# Fitting a minibinder to a helical patch on a grass protein

The surface covered by this binder was mostly helical and mostly hydrophobic: a stretch of methionine, leucine, isoleucine and aromatic side chains, with a glycine among them and a histidine and an aspartate adding some polarity. It belonged to haloacid dehalogenase-like hydrolase domain-containing protein 1A isoform 1, from the Panicoideae grasses, and the sequence used may represent a single domain.

Target sequence: MYAKCWSTREAWMVFQQMLERDIIVWNAMIMGLGMIGHEKIAFVLVGQMKNSGVKLNDNTFIGLLCSCTHTSLVNDGRRYFHNMTHVYSISPRIEHYGCMVDLLSRAGLLEEAHQLIGDMPMLANAVVWGARLGGCKIHRNADLAEYVLKQLTRLEPWNSGNYVMLSNIYSNSGRWEDAAKLRLEMKAKGIEKVAASSWVELDDKVHKFYVGDDSHPLSDKIYAKLDELGHGIPCRLSP

Starting minibinder, 66 residues: SDEERLRRLARALRRVESVEELIEIIYEWLQIKARAGTPRVREMSRELAKEIAFKILETAREEARQ

Here is the predicted structure of the unmutated complex.
């Protein structure tokens, strides 16, 4: 299999064009450190941001909240989420709520996560509900998982993985009539069996992070810009 | 001097091959930044921060692609 490969130099040149403000550099470091499991350093960087006179913004808090997930630092996450509004006058976006729902759900605080979804000033999307579902899997809450999966099948009716997981819940609890009804619904909607979706695949989707002013990862923006410019050469993907 | 240390860190960063090496570079960079050095050292530190951010990004991208 072949795909375009970009040289490190080309990616660096595009990255430099995106670094007009120090805040973007700091936020990229914080988010990236959280992604590679070194969130303690990310917290130290926040202190250095403040000492350097660089004001925190909404994307800084995305990085901080998502970094708490890897170590289940629930109290730190609650503090950052509270402080972004009450100290920094930053209104949480759906991405901040998603990080908090993920943190609470993974920590087994499923009722608190549910309450937070209900308190959101905007409608939860598939990413937020997916974070909820991951917590239900970890803590084996089948009743809540059923509720969450019903929300996901409404939001993503084409995604057969949600239907398969819901069917498995019904079968595992002996609810064969409900499982049969669901399979008939899938057939009526033209939803075909595909490679089985798994809790692992859903969990991986929830752990994506966001940098910059939208919901796309910074690395994807760099390489999308390079593709737009047409500078890559074909190479074979490593196994 | 801190200028010499920052030059050494920049060279080490370009040759870094492990997350542990990257983290050690970041800690040393943070120690230099905490000393509030000369305007020249502060500017060099700011430029190194960009290279550090890029290396973290590439490391995170490689782990996601694995």
């Amino acid at each position: 299999m072949y795909a375009k490969c970009w040289s490190t130099r080309e990616a660096w040149m595009v990255f430099q064009q995106m670094l007009e403000r120090d805040i973007i550099v700091w936020n990229a470091m914080i988010m990236g450190l959280g992604m590679i499991g070194h969130e303690k350093i990310a917290f130290v960087l926040v202190g250095q941001m403040k000492n350097s006179g660089v004001k925190l913004n909404d994307n800084t808090f995305i990085g901080l909240l998502c970094s708490c997930t890897h170590t289940s630092l629930v109290n730190d996450g609650r503090r950052y989420f509270h402080n972004m509004t009450h100290v920094y006058s930053i209104s949480p976006r759906i991405e901040h709520y998603g990080c908090m729902v993920d943190l609470l759900s993974r920590a087994g605080l499923l009722e608190e996560a549910h309450q937070l979804i209900g308190d959101m000033p905007m409608l939860a999307n598939a990413v937020v509900w997916g974070a909820r579902l991951g917590g239900c899997k970890i803590h084996r809450n089948a009743d809540l998982a059923e509720y969450v999966l019903k929300q996901l099948t409404r939001l993503e009716p084409w995604n057969s993985g949600n239907y398969v997981m819901l069917s498995n819940i019904y079968s595992n609890s002996g609810r064969w009539e409900d499982a049969a009804k669901l399979r008939l619904e899938m057939k009526a909607k033209g939803i075909e069996k595909v490679a089985a979706s798994s809790w692992v695949e859903l969990d991986d989707k929830v752990h994506k992070f966001y940098v910059g002013d939208d919901s796309h990862p910074l690395s994807d923006k760099i390489y999308a810009k390079l593709d737009e410019l047409g500078h890559g050469i074909p190479c074979r993907l490593s196994p | 001097s801190d200028e010499e240390r920052l030059r050494r860190l920049a060279r080490a960063l370009r040759r870094v091959e492990s997350v542990e090496e990257l983290i050690e570079i970041i800690y040393e960079w943070l120690q230099i930044k905490a000393r509030a050095g000369t305007p020249r050292v502060r500017e060099m530190s700011r430029e190194l921060a960009k290279e550090i951010a890029f290396k973290i990004l590439e490391t995170a991208r490689e782990e996601a692609r694995q």

All the structures and binding outcomes described here were computed, not measured.

In the starting model, the binder met the target with its second and third helices. Helix 2 lay against target Trp26, Met29, His38, Ile41 and Leu45. Helix 3 covered target Met29, Gly32, Leu33, Met35 and Ile36, reached Trp12 and Phe15, and formed a salt bridge with Asp22. At each step, a script mutated the best design so far, called the working design, and the variant was compared with it.

Step 1. With Trp29Tyr/Leu30Ile, predicted binding came out far weaker than for the working design. On helix 2, Trp29 had rested against target Trp26 and Met29, and Leu30 against target Leu45. The variant could not be placed reliably on the target, so there were no new contacts to inspect. Both mutations look conservative, but tyrosine has a smaller ring system than tryptophan, and isoleucine branches closer to the backbone than leucine. Either could have spoiled the fit, and the pair was dropped.

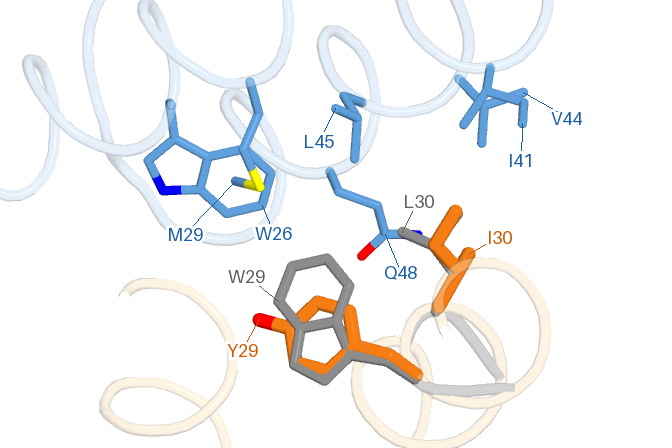
Trp29Tyr/Leu30Ile laid onto the earlier pose near target Trp26, Met29 and Leu45, with old side chains in gray, new ones in orange and target residues in blue. In every panel, a dashed line is a polar contact in that particular model; a bond that most other predictions lack is treated as absent in the text.

Step 2. Carrying Phe54Val/Ile56Tyr, the binder formed a much weaker predicted interaction than the working design did. In helix 3, Phe54 had nestled among target Thr8, Ala11, Trp12 and Phe15, while Ile56 covered target Met29, Gly32 and Leu33. No dependable pose emerged for the variant. It removed an aromatic ring at one site and added a bulky, polar-tipped ring at the other, and the two effects could not be separated. Neither mutation was kept.

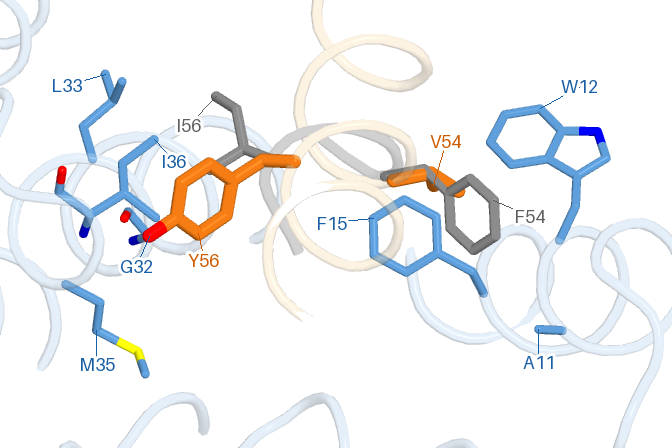
Phe54Val/Ile56Tyr on the earlier pose, with target Trp12, Phe15, Gly32 and Leu33.

Step 3. With Ala53Phe/Thr59Met, the modelled complex appeared far less stable than that of the working design. These helix 3 positions had held small side chains, Ala53 against target Phe15 and Thr59 against target Ile36. Both replacements were larger and may have held the helix off the surface, although the variant's position was too uncertain to confirm this. The working design stayed as it was.

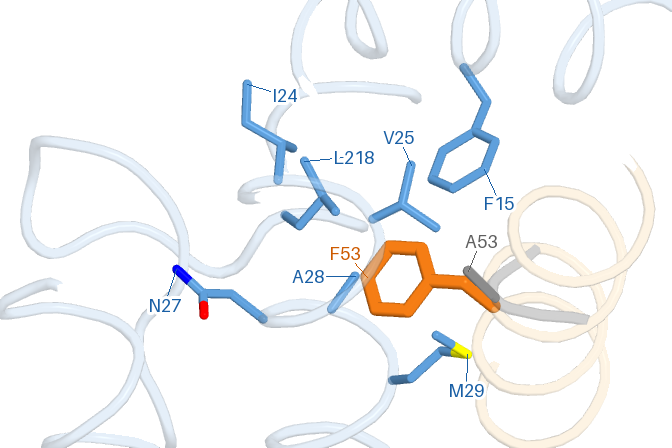
Ala53Phe on the earlier pose, near target Phe15, Val25, Ala28 and Met29.

Step 4. If Ile56Leu was made, binding was expected to be much poorer. Binder Ile56 had sat on target Met29, Gly32 and Leu33, and with leucine there the binder found no convincing placement. The two side chains have the same size and similar hydrophobicity, which suggested that branching mattered in this setting. Isoleucine stayed in the working design.

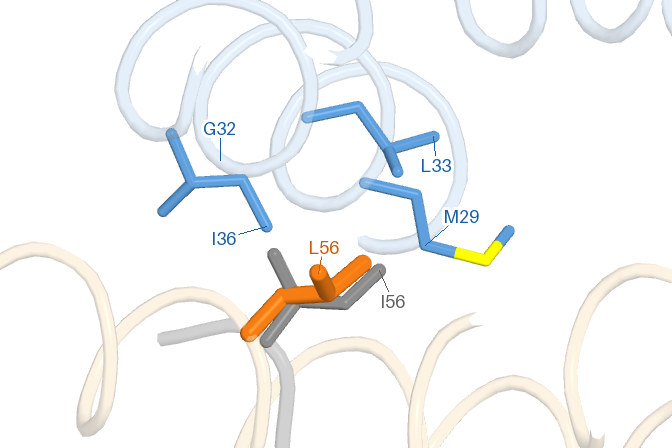
Ile56Leu beside target Met29, Gly32, Leu33 and Ile36.

Step 5. With Glu63Tyr, computed binding came out far weaker. Glu63, near the end of helix 3, had leaned on target Ile36. A tyrosine ring might seem a more natural partner for isoleucine than a glutamate, yet the variant had no well-defined binding position and was discarded. The contacts did not explain so large a loss.

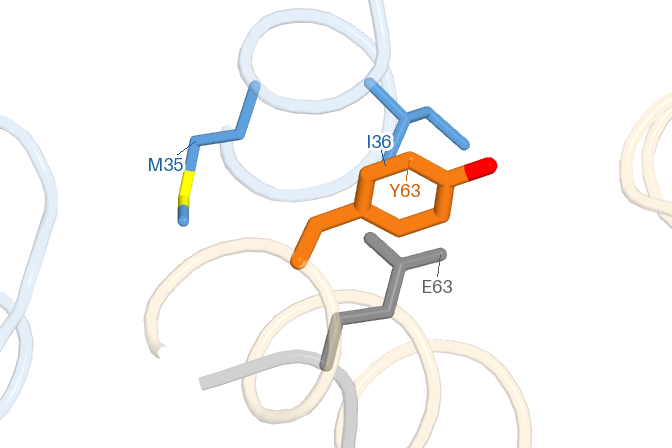
Glu63Tyr beside target Met35 and Ile36.

Step 6. Carrying Leu57Asn, the binder was predicted to interact much more weakly with the target. Leu57 on helix 3 had made a hydrophobic contact with target Phe15, and the variant gave no trustworthy pose. Asparagine is polar and a poorer helix former, so it may have cost both packing and helix stability. Leucine was retained.

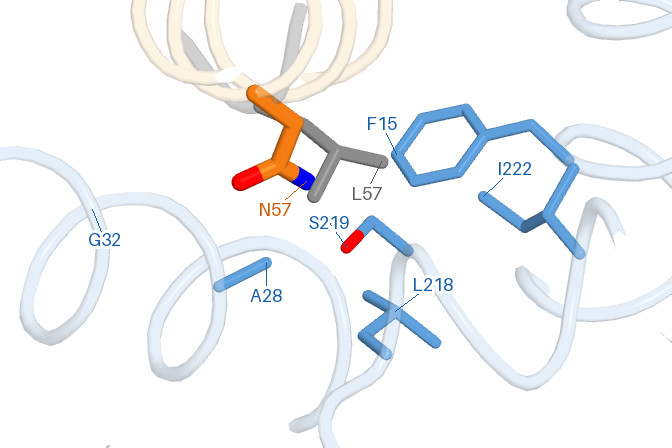
Leu57Asn on the earlier pose, among target Phe15, Ala28, Leu218 and Ile222.

Step 7. With Tyr27Trp, the computed complex appeared far less stable. Tyr27 on helix 2 had lain against target Ile41. Tryptophan kept the aromatic character but widened the side chain and removed the hydroxyl. It may have fitted poorly, though without a reliable model of the new contacts that remained a guess. The mutation was set aside.

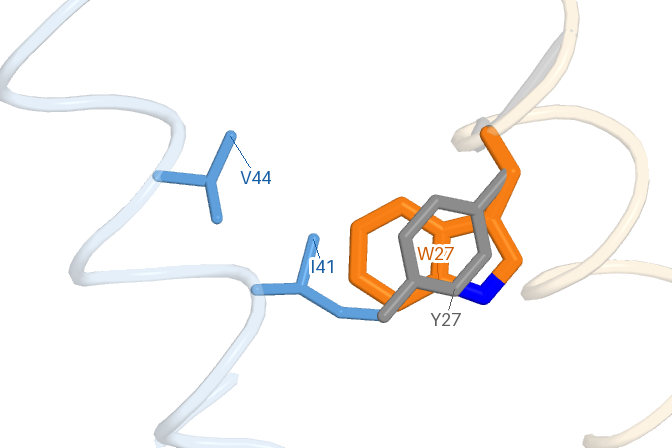
Tyr27Trp on the earlier pose, next to target Ile41 and Val44.

Step 8. Once Lys33Asp/Ala64Arg was made, binding was expected to be better than for the working design. On helix 2, Lys33 had rested on target Trp26, whereas Asp33 formed a hydrogen bond with target Gln48. At the end of helix 3, Ala64 had lacked a steady partner, and the longer Arg64 reached target Val211. The binder also shifted, so that its Ala53 left target Phe15 and its Phe54 left target Ala11 and Phe15. The new contacts plausibly favored this different seating, but neither mutation could be credited alone. Both entered the working design.

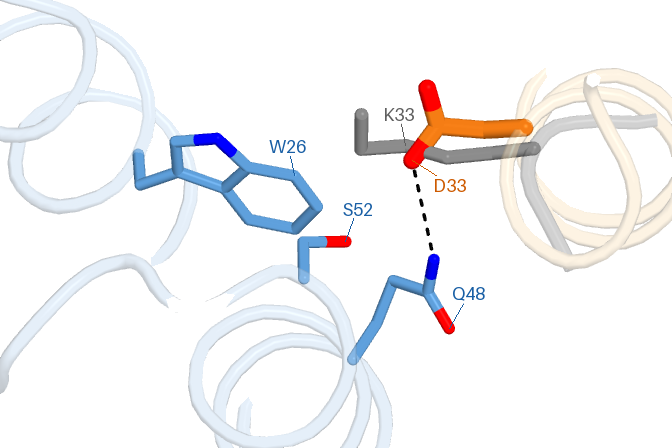
Lys33Asp near target Trp26, Gln48 and Ser52, with the old binder laid onto the new pose.

Step 9. With Ala53Val/Ala60Phe, predicted binding came out far weaker than for the updated working design. Binder Ala53 had only grazed target Val25, Ala28 and Met29, while Ala60 sat against target Met35. The variant could not be positioned with confidence and was dropped. As in step 3, enlarging small residues on this face of helix 3 may have prevented a close approach, and valine is also less comfortable in a helix than alanine.

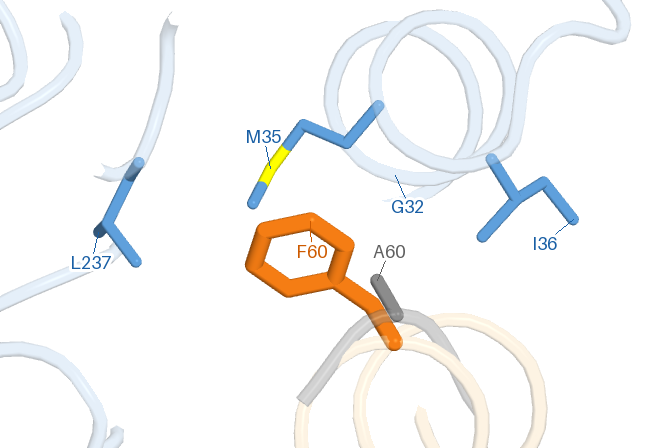
Ala60Phe on the earlier pose, with target Gly32, Met35, Ile36 and Leu237.

Step 10. Carrying Ile56Leu, the binder formed a stronger predicted interaction than the working design did. Leu56 touched the same target residues as isoleucine had: Met29, Gly32 and Leu33. The new contacts appeared elsewhere, as binder Leu30 gained a backbone hydrogen bond with target Gln48, Ala49 met target Met29, and Arg64 met target His207. This same mutation had fared very badly in step 4, and the only sequence difference was Lys33Asp/Ala64Arg. The shifted pose presumably suited leucine's shape in a way the original had not. Leu56 was carried forward.

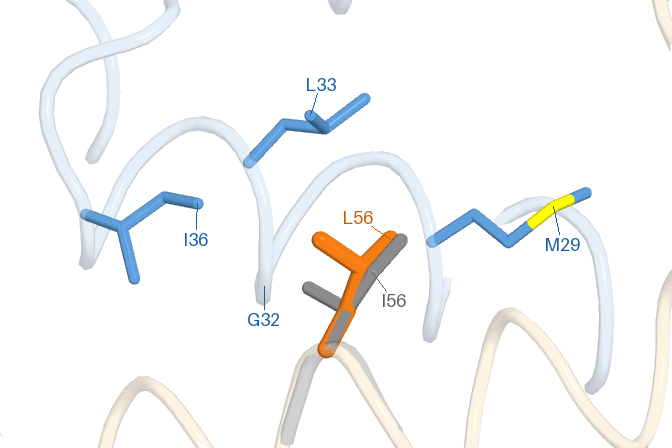
Ile56Leu against target Met29, Gly32 and Leu33, with the old binder laid onto the new pose.

Step 11. With Leu30Tyr, the modelled complex appeared much less stable. Leu30 on helix 2 had combined side-chain packing against target Leu45 with the backbone hydrogen bond to target Gln48. No clear pose was found for the variant. A long, rigid tyrosine may have pushed the helix away and disturbed both contacts, so the mutation was a plausible misfit for this site. It was not kept.

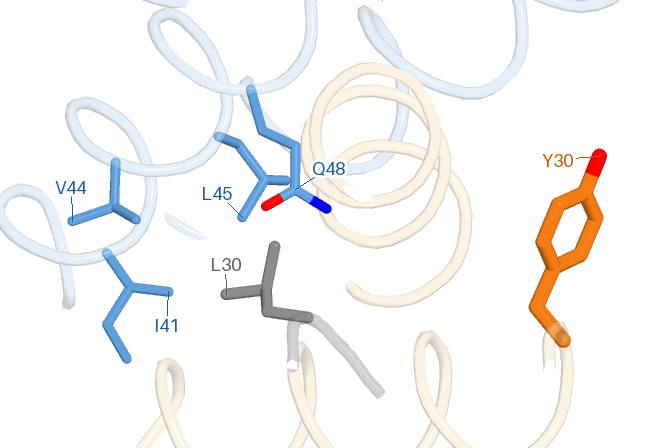
Leu30Tyr on the earlier pose, facing target Ile41, Val44, Leu45 and Gln48.

Step 12. If Arg46Lys was made, binding was expected to be comparable to that of the working design. Arg46 on helix 3 had formed a salt bridge with target Asp22, and Lys46 preserved it while also lying against that aspartate. One long, positive side chain apparently served about as well as the other, and arginine stayed.

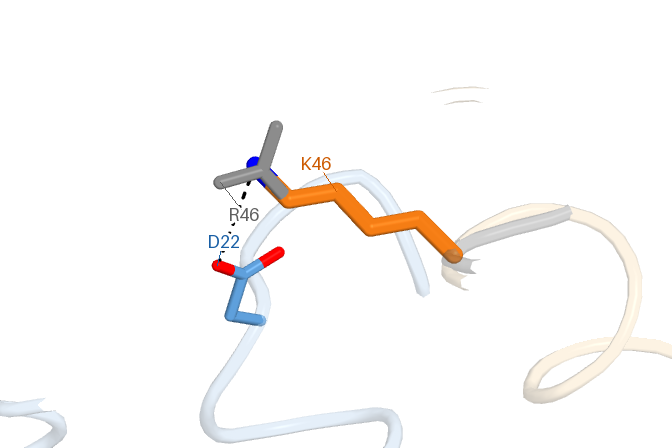
Arg46Lys beside target Asp22, with the old binder laid onto the new pose.

Step 13. With Ala49His, computed binding came out far weaker. Ala49 on helix 3 had touched target Met29. His49 reached target Val25 and Trp26 as well, and binder Ile26 gained a contact with target Met29. The added contacts did not account for the result. One possibility was that burying a polar ring against hydrophobic side chains cost more than the extra packing returned. The working design kept alanine.

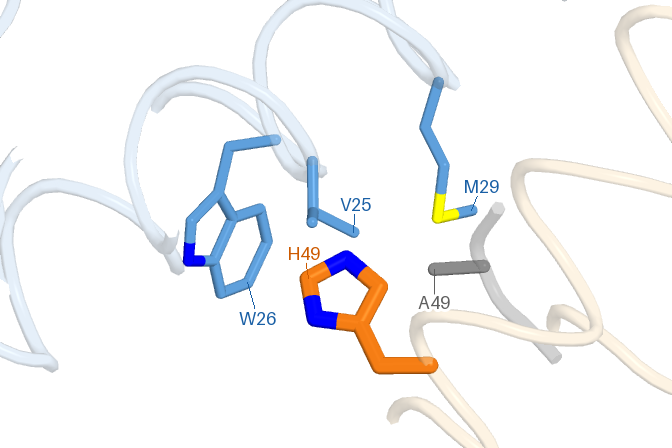
Ala49His among target Val25, Trp26 and Met29.

Step 14. Carrying Leu56Phe, the binder formed a far weaker predicted interaction. Leu56 had lain over target Gly32, between Met29 and Leu33. A glycine leaves a shallow hollow on a helix, and a rigid phenyl ring may have been too large for this one. The variant lacked a credible pose and was discarded.

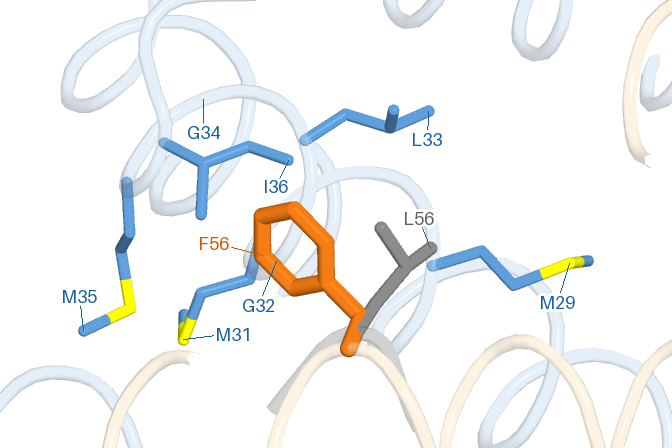
Leu56Phe on the earlier pose, over target Met29, Gly32, Leu33 and Ile36.

Step 15. With Leu56Ala, the computed complex appeared far less stable than that of the working design. Again the binder could not be placed reliably. Alanine's methyl group was probably too short to fill the space by target Met29, Gly32 and Leu33. Taken with the phenylalanine and isoleucine results, this pointed to a site sensitive to both size and shape. Leu56 remained.

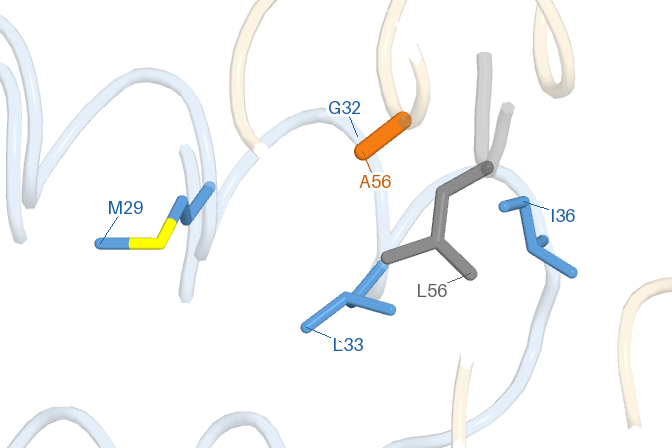
Leu56Ala with target Met29, Gly32, Leu33 and Ile36.

Step 16. If Asp33Phe was made, binding was expected to be poorer. Phe33 lay against target Trp26 and Ser52, but it gave up the aspartate's hydrogen bond to target Gln48, and binder Leu30 lost its backbone hydrogen bond to the same glutamine. The new packing apparently did not repay the loss of these polar links from helix 2. Asp33 stayed.

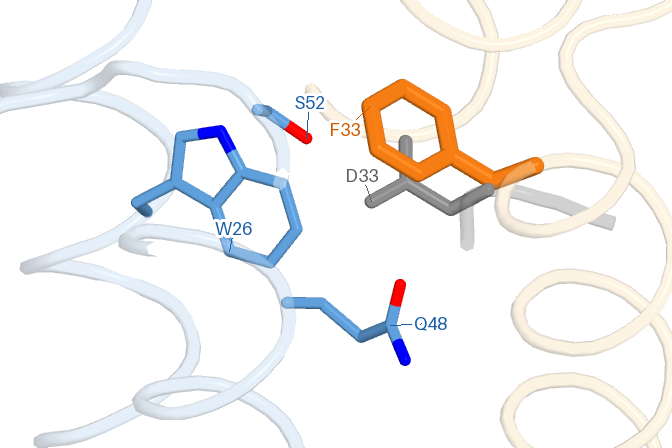
Asp33Phe near target Trp26, Gln48 and Ser52.

Step 17. With Arg46Met, predicted binding came out stronger than for the working design. Met46 gave up the salt bridge to target Asp22 and instead rested against both Asp22 and Val25. The pose shifted, binder Glu43 formed a salt bridge with target Arg21, and binder Ala53 settled onto target Ala28 and Met29. Since lysine had kept the charge without a gain, the benefit plausibly came from a neutral, flexible chain reaching Val25 and letting helix 3 reseat. Met46 joined the working design.

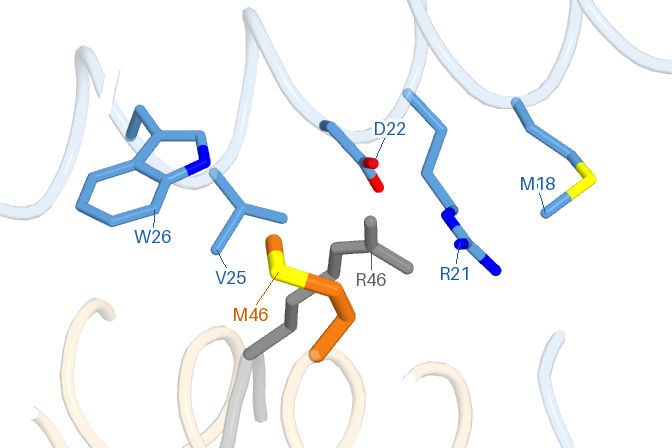
Arg46Met with target Arg21, Asp22, Val25 and Trp26.

Step 18. Carrying Ala49Ser/Lys50Tyr, the binder was predicted to interact far more weakly with the target. Where Ala49 had pressed on target Met29, Ser49 only brushed Val25 and Met29. Tyr50 kept the lysine's contact with target Val25 and added Ile222 and Leu226. The binder moved, bringing its Phe54 onto target Tyr223, but its Glu43 lost the salt bridge to Arg21, its Met46 left Val25 and its Ala53 left Ala28. The polar serine, the bulky tyrosine or both may have undone the seating gained in step 17. The pair was dropped.

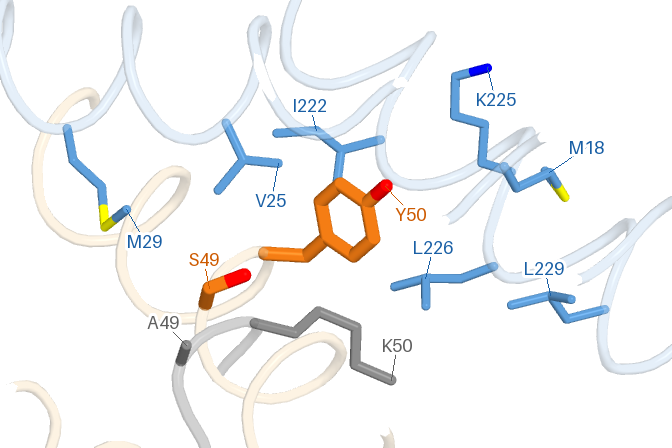
Ala49Ser/Lys50Tyr near target Val25, Met29, Ile222 and Leu226.

The best design overall was the one from step 17, carrying Lys33Asp/Arg46Met/Ile56Leu/Ala64Arg. Its predicted binding was far better than that of the starting design, and its interface was modelled with confidence.

Final sequence: SDEERLRRLARALRRVESVEELIEIIYEWLQIDARAGTPRVREMSMELAKEIAFKLLETAREERRQ

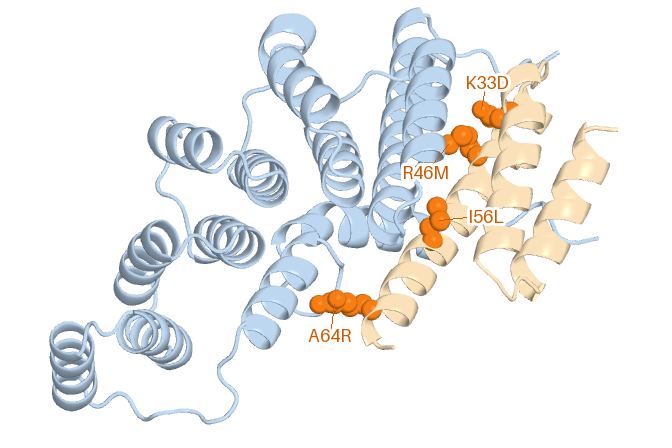
The whole final complex, with the target in pale blue, the binder in pale orange and the side chains of Lys33Asp/Arg46Met/Ile56Leu/Ala64Arg as orange spheres.

The predictions favored a binder with a closely fitted hydrophobic core around target Met29, Gly32 and Leu33. Binder Trp29, Ala49, Ile52, Ala53 and Leu56 all converged on target Met29. Position 56 called for a medium aliphatic side chain, with leucine preferred over isoleucine only once Asp33 and Arg64 were present. On helix 2, tyrosine at 27 and leucine at 30 suited target Ile41 and Leu45. On helix 3, Phe54 and Leu57 ended up against target Leu226 and Tyr223, having changed partners along the way.

Around that core, the models favored aspartate at binder position 33 to accept a hydrogen bond from target Gln48, and methionine at 46 against target Val25, with Glu43 pairing with target Arg21. Binder Arg64 hydrogen bonded to target His207, though its contribution was never tested alone.

The predictions argued against larger aromatics at binder positions 27, 30 and 56, alanine at 56, phenylalanine at 33, histidine at 49, asparagine at 57 and tyrosine at 63. They also leaned toward keeping positions 53, 59 and 60 small, although that evidence came only from paired mutations. Every variant that introduced a new aromatic side chain fared worse, even when it added contacts, so the computed preference was for a close fit over extra bulk.